Student: What is the target, and where does the binder sit?

Tutor: It is a DUF6873 domain-containing protein from Clostridia, possibly just one domain of it. The site is mostly loops, rich in tyrosine and proline, with a short stretch of helix and a little strand.

Student: The binder is a nanobody, numbered sequentially along its chain instead of by an antibody scheme.

Target sequence: MKHCLVDSRISEVELKELYKLGIEAVLCPKCQNLYDAISSHPDIQVFQLNKNHLIVQNQLDDHLLKKLKSLGKKISFSTNSLSNKYPHDIILNCFILGELFIHNIKYSDSKIVELLPENTRKIHVNQGYSKCSTAIVNDKAVITSDPSIAKALSIEKVDVLYLPPGDIILEGMNYGFIGGSCGLLDSKNIAFFGNLDKYIYGREVKAFLKKHKLSWHSLSNGKLIDRGSILML

Starting nanobody: QVQLQESGGGLVQAGGSLRLSCAGSGRTFSELNMAWFRQAPGKEREFVSSISGFDGSTVYRDSVKGRFTIARDNAANAVYLQMNSLKPEDTAVYYCAAENGWSRRFYWGQGTQVTVSS

The two are predicted to dock like this:
Amino acid sequence: MKHCLVDSRISEVELKELYKLGIEAVLCPKCQNLYDAISSHPDIQVFQLNKNHLIVQNQLDDHLLKKLKSLGKKISFSTNSLSNKYPHDIILNCFILGELFIHNIKYSDSKIVELLPENTRKIHVNQGYSKCSTAIVNDKAVITSDPSIAKALSIEKVDVLYLPPGDIILEGMNYGFIGGSCGLLDSKNIAFFGNLDKYIYGREVKAFLKKHKLSWHSLSNGKLIDRGSILML
Amino acid sequence: QVQLQESGGGLVQAGGSLRLSCAGSGRTFSELNMAWFRQAPGKEREFVSSISGFDGSTVYRDSVKGRFTIARDNAANAVYLQMNSLKPEDTAVYYCAAENGWSRRFYWGQGTQVTVSS
């Protein structure tokens, strides 16, 4: 049974669908220092350096910390603490794409920068919610709602599907981000919190996923929900 | 908080040009990503173009690339859409929109009609 890290507010329907895919959920609990809307989002509290090494917020829940270690993960702690004031909530919200590291470099936590492989090229963008706003399809393909991320990655010859923000649920906000509404399960499978048939740009997403030979899985029949992604452990 | 007003729409022959303007009030544009959307009768609202508030990066829908140009003038608190080589399929109500991804707020104008006759 594979394991993933997901928002603790995940529904029973979504949990059952993950289980049918052979995946057991590990729950990311609420962080008291974060806005309620994102307080349990794993893409805010955890950065995956690679399959086996996680950089986590320095006050990560002890039960979650023990669970991650029991799954064989090496853990490093952020230098700075999360808080509910931008940009202090986004210090871990970076992503790696092949040899590229994408974030607002001014705000990336210093532990991440310290531990990046030597050959990593840092790509500066103004969007602090870099991982939230970007769905990774593969090392050379992404979907993003941020124009500066779209431009920066297009210059790097990444295949970019730009979709404007909107039509994704994040309770307490006008909209959630596309990157937080889904996560890669493996090189050929992506899961969504919701159904692409209920998303205004669902056809464009499906076409892009087919182009890159991915199958998609709906974890529910509703509209897309930003739950801070699915991090396969 | 942000109020947006489009202008510059009208009737034009195929192959012609129009320049749409979007004036804002209540808040400066310099921190906002600005966008144009359009909606043809009986169709859903679709993205046309956007311009970043940070670095001026632009994105265009494929069908308008090379024909439409988005630009911003922060001193005038305005954004523009220059539409060249217009086609009948460009006929729609064009909407100006503003958003700030940090606060996850979206603001819409009331729209301006563009009609391209064949």

How do we know what a substitution does?

Tutor: All the structures and binding effects we discuss are computed, and none is measured. Each round is compared with the working design, the best so far.

Student: What happens with E99D, in CDR3?

Tutor: It ranks far lower. The binder's E99 lies against target P165 and hydrogen-bonds to Y175, whereas the aspartate variant yields no reliable pose. The charge is unchanged, so the likely problem is reach: aspartate is one carbon shorter. E99 stays.

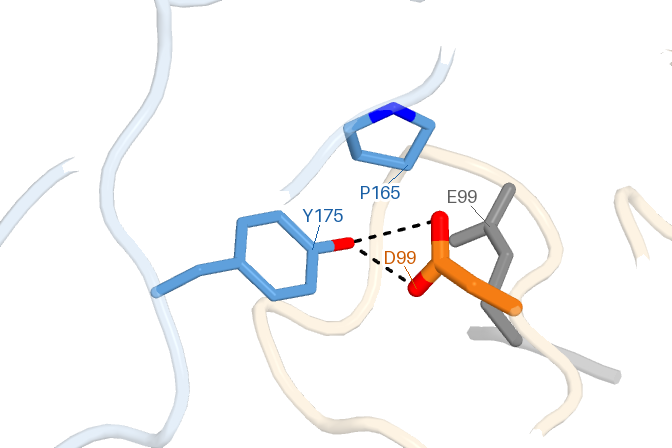
E99D near target P165 and Y175, with the old side chain gray, the new one orange and target residues blue. The close-ups each come from a single predicted structure, whose polar contacts are dashed; the text goes by what most predictions agree on, which may be fewer bonds.

Student: And R104K, in the same loop?

Tutor: This also ranks far lower. R104 nestles among target Y129, L170, M173, Y175 and F177, and its backbone hydrogen-bonds to that of N174. With lysine, the nanobody cannot be placed with confidence. Both are positive, but arginine ends in a flat guanidinium group that probably suits these aromatic surroundings better. We keep R104.

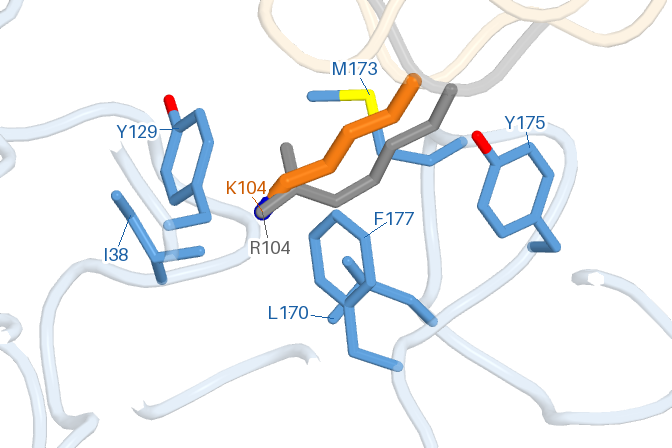
R104K with target I38, Y129, L170, M173, Y175 and F177.

Student: How does W102V, also in CDR3, fare?

Tutor: It ranks higher and becomes the working design. Tryptophan touches target Y86 and Y129, while valine retains only Y86, and the backbone bond from binder R104 to target N174 disappears too. Those losses don't explain a gain. Perhaps a compact, branched side chain is easier to accommodate here than a bulky ring.

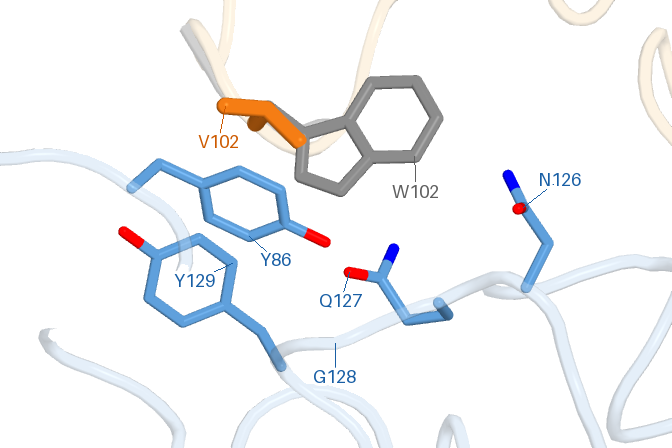
W102V with target Y86, N126, Q127, G128 and Y129.

Student: What about F106L, near the end of CDR3?

Tutor: Leucine ranks higher, so it is carried forward. Phenylalanine rests on target P165 and Y175. Leucine keeps the Y175 contact and makes a backbone hydrogen bond to N174. Binder R104 regains its own bond to N174, and binder S52 packs against target P147. The smaller hydrophobic side chain may let the CDR3 backbone settle against the target loop.

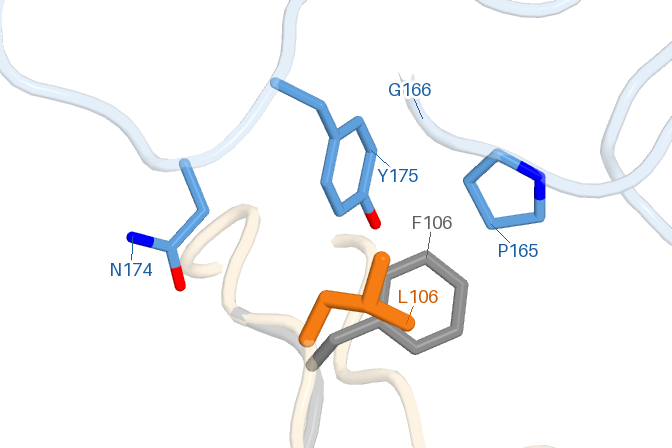
F106L with target P165, G166, N174 and Y175.

Student: Over in CDR2, what does D55Y do?

Tutor: The design ranks far lower, and D55 stays. Aspartate hydrogen-bonds to S148 on the target's helix. Tyrosine instead bonds to target H124 and leans on H124 and N126, while binder S52 loses both its packing on P147 and its bond to S148. The new contacts apparently cannot replace that hold on the helix.

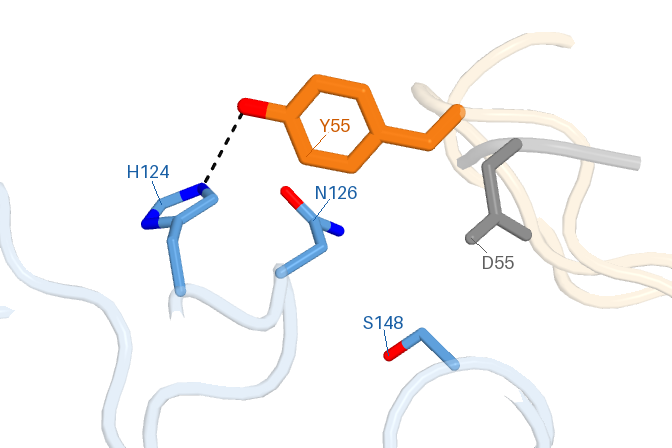
D55Y with target H124, N126 and S148.

Student: And its neighbor, with F54N?

Tutor: It ranks about level. Asparagine lies against target N126 just as phenylalanine does, though binder S52 slips off P147. That suggests the aromatic ring contributes little beside this polar residue. The working design keeps F54.

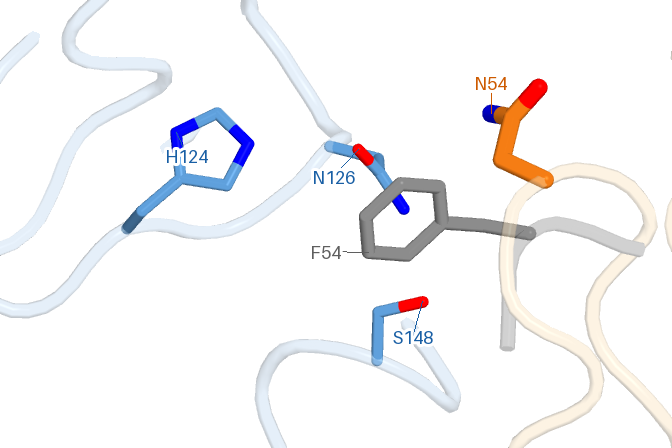
F54N with target H124, N126 and S148.

Student: What comes of R105K, in CDR3?

Tutor: The ranking hardly moves, so R105 remains. Either side chain only grazes target N174 and Y175. Compare position 104: the same swap matters greatly where arginine is surrounded by target residues, and very little at the fringe.

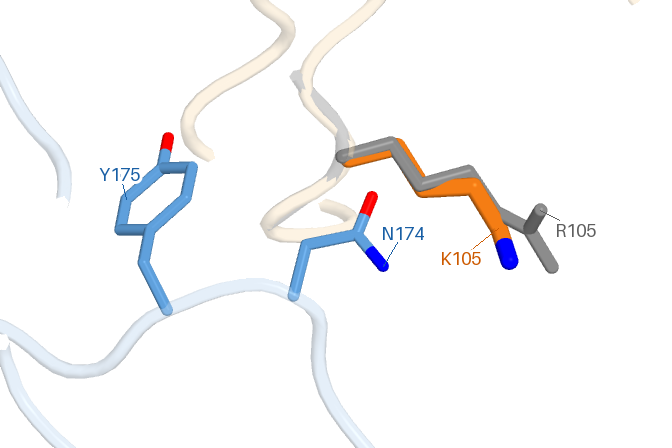
R105K with target N174 and Y175.

Student: How about S57G, in CDR2?

Tutor: That ranks lower and is dropped. Serine sits against K151 on the target helix, but glycine merely brushes K151 and P147, and binder S52 loses its packing on P147. Removing the side chain plausibly costs a small support and makes the loop more flexible.

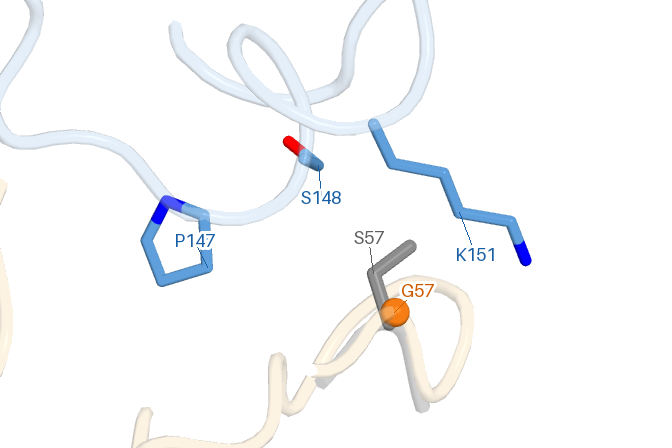
S57G with target P147, S148 and K151.

Student: What does D55N do?

Tutor: It ranks far lower. Where aspartate bonds to target S148, the asparagine variant gives no trustworthy pose to inspect. The two are nearly the same size, so bulk alone cannot account for both results at this position. Tyrosine and asparagine each remove the negative carboxylate, which seems to be what matters. D55 is retained.

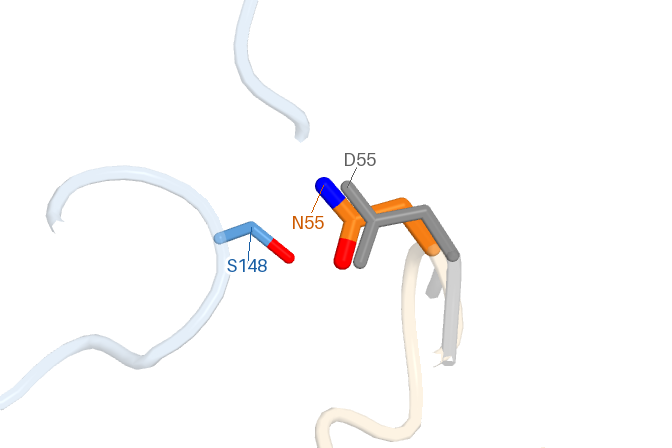
D55N overlaid on the working design's pose, with target S148.

Student: And V102I, back in CDR3?

Tutor: There is no real change in rank, and valine stays. Isoleucine keeps the contact with target Y86 and reaches Y129, as tryptophan did. Touching Y129 from here seems to add little, and either branched aliphatic residue serves.

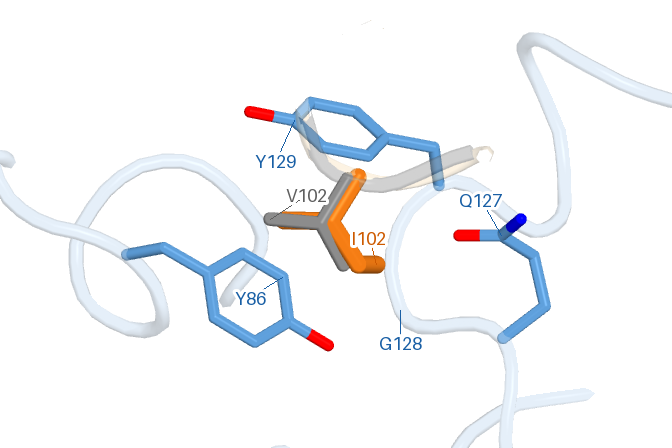
V102I with target Y86, Q127, G128 and Y129.

Student: What is the result of G101S, next door?

Tutor: Serine ranks higher and joins the working design. Glycine only skims target Q127, Y129, Y175 and F177. Serine hydrogen-bonds to Q127 and packs against F177, and binder E99 now packs on Y175, although S52 loses its contact with P147. A small hydroxyl side chain appears to fill spare room while reaching a polar partner.

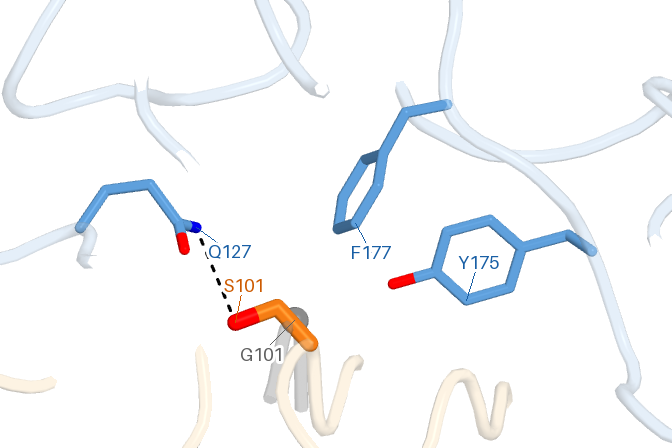
G101S with target Q127, Y175 and F177.

Student: And F54G, in CDR2?

Tutor: This ranks higher and is carried forward. Phenylalanine packs on target N126, which glycine scarcely reaches. The gains lie elsewhere: binder N33, in CDR1, hydrogen-bonds to target D146, and binder S52 packs against P147 and S148. Asparagine made no difference here earlier, so simply losing the ring may not be enough. Having no side chain, or more backbone freedom, may let the loops seat closer to the helix.

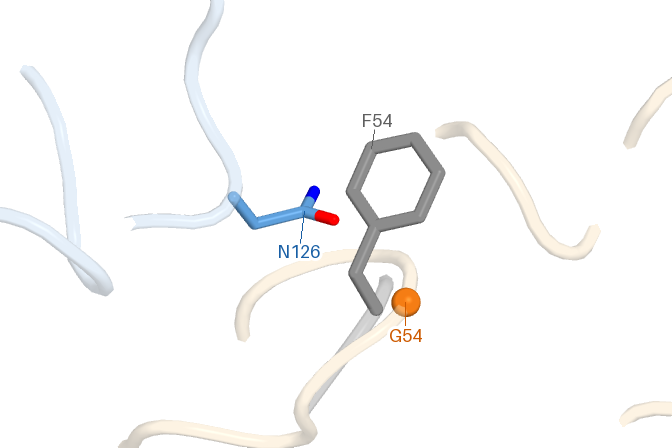
F54G with target N126.

Student: What does R105K do in this background?

Tutor: Again it ranks about the same. Arginine now packs against target N174, while lysine just brushes N174 and Y175. That contact seems to be worth little, and R105 stays.

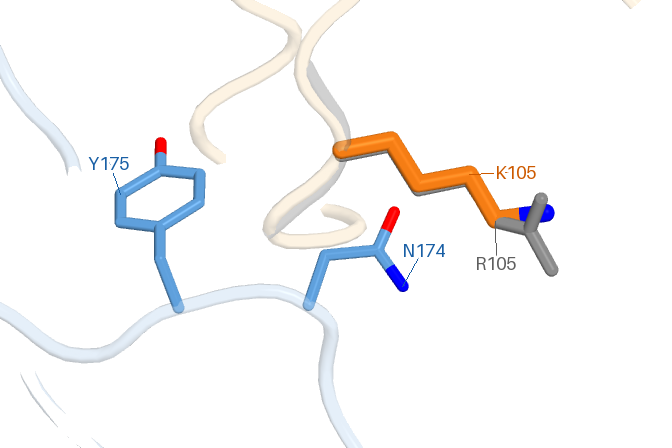
R105K with target N174 and Y175.

Student: What about I51T, in CDR2?

Tutor: It ranks neither higher nor lower, so we keep isoleucine. Both residues make only glancing contact with target P147, which probably explains why trading a hydrophobic side chain for a polar one goes unnoticed.

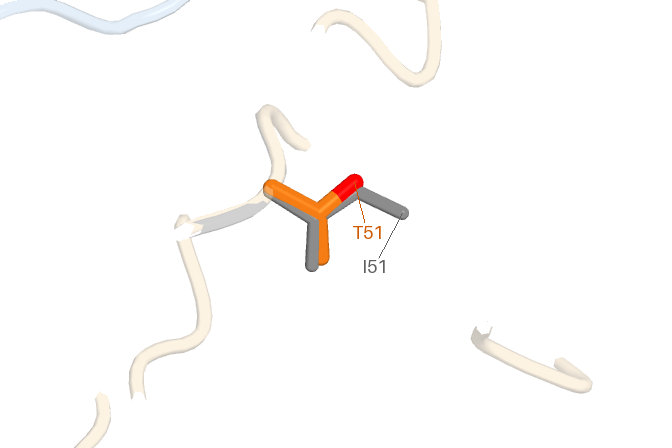
I51T, with no target residue close enough to be drawn.

Student: Which design is best overall?

Tutor: The one carrying F54G/G101S/W102V/F106L. It ranks far higher than the start and its predicted interface is confident, though whether it really binds is unknown.

Final nanobody: QVQLQESGGGLVQAGGSLRLSCAGSGRTFSELNMAWFRQAPGKEREFVSSISGGDGSTVYRDSVKGRFTIARDNAANAVYLQMNSLKPEDTAVYYCAAENSVSRRLYWGQGTQVTVSS

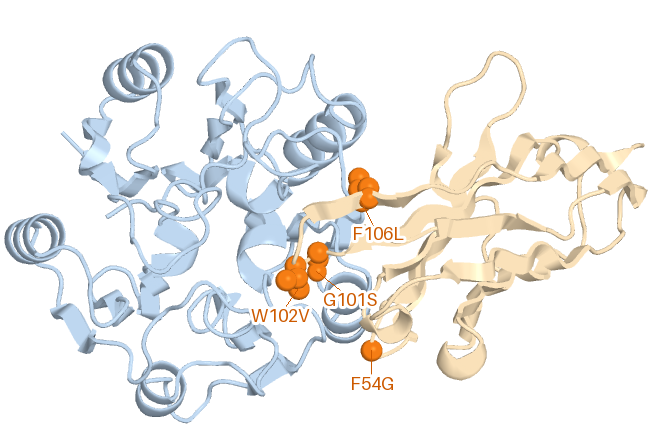
The whole final complex, with the target pale blue, the binder pale orange and side chains that differ from the start as orange spheres.

Student: So what does this target want from a binder?

Tutor: In CDR3, the predictions favor arginine at 104 among the target's aromatic and hydrophobic residues, and glutamate at 99, long enough to reach target Y175. Around them they favor serine at 101 for target Q127, valine or isoleucine at 102 against Y86, and leucine at 106, whose backbone bonds to N174.

In CDR2, they favor aspartate at 55 for target S148, serine at 57 against K151, and glycine at 54. Binder N33, S52 and V59 also meet target P147, and framework F37 and F47 cover target P164, though no round tests those positions. Binder positions 51 and 105 tolerate the swaps tried.

The predictions argue against large aromatic side chains at 54, 102 and 106, and against glycine at 57 or 101. Above all, they disfavor replacing binder D55, E99 or R104, where even a close chemical relative ranks far lower.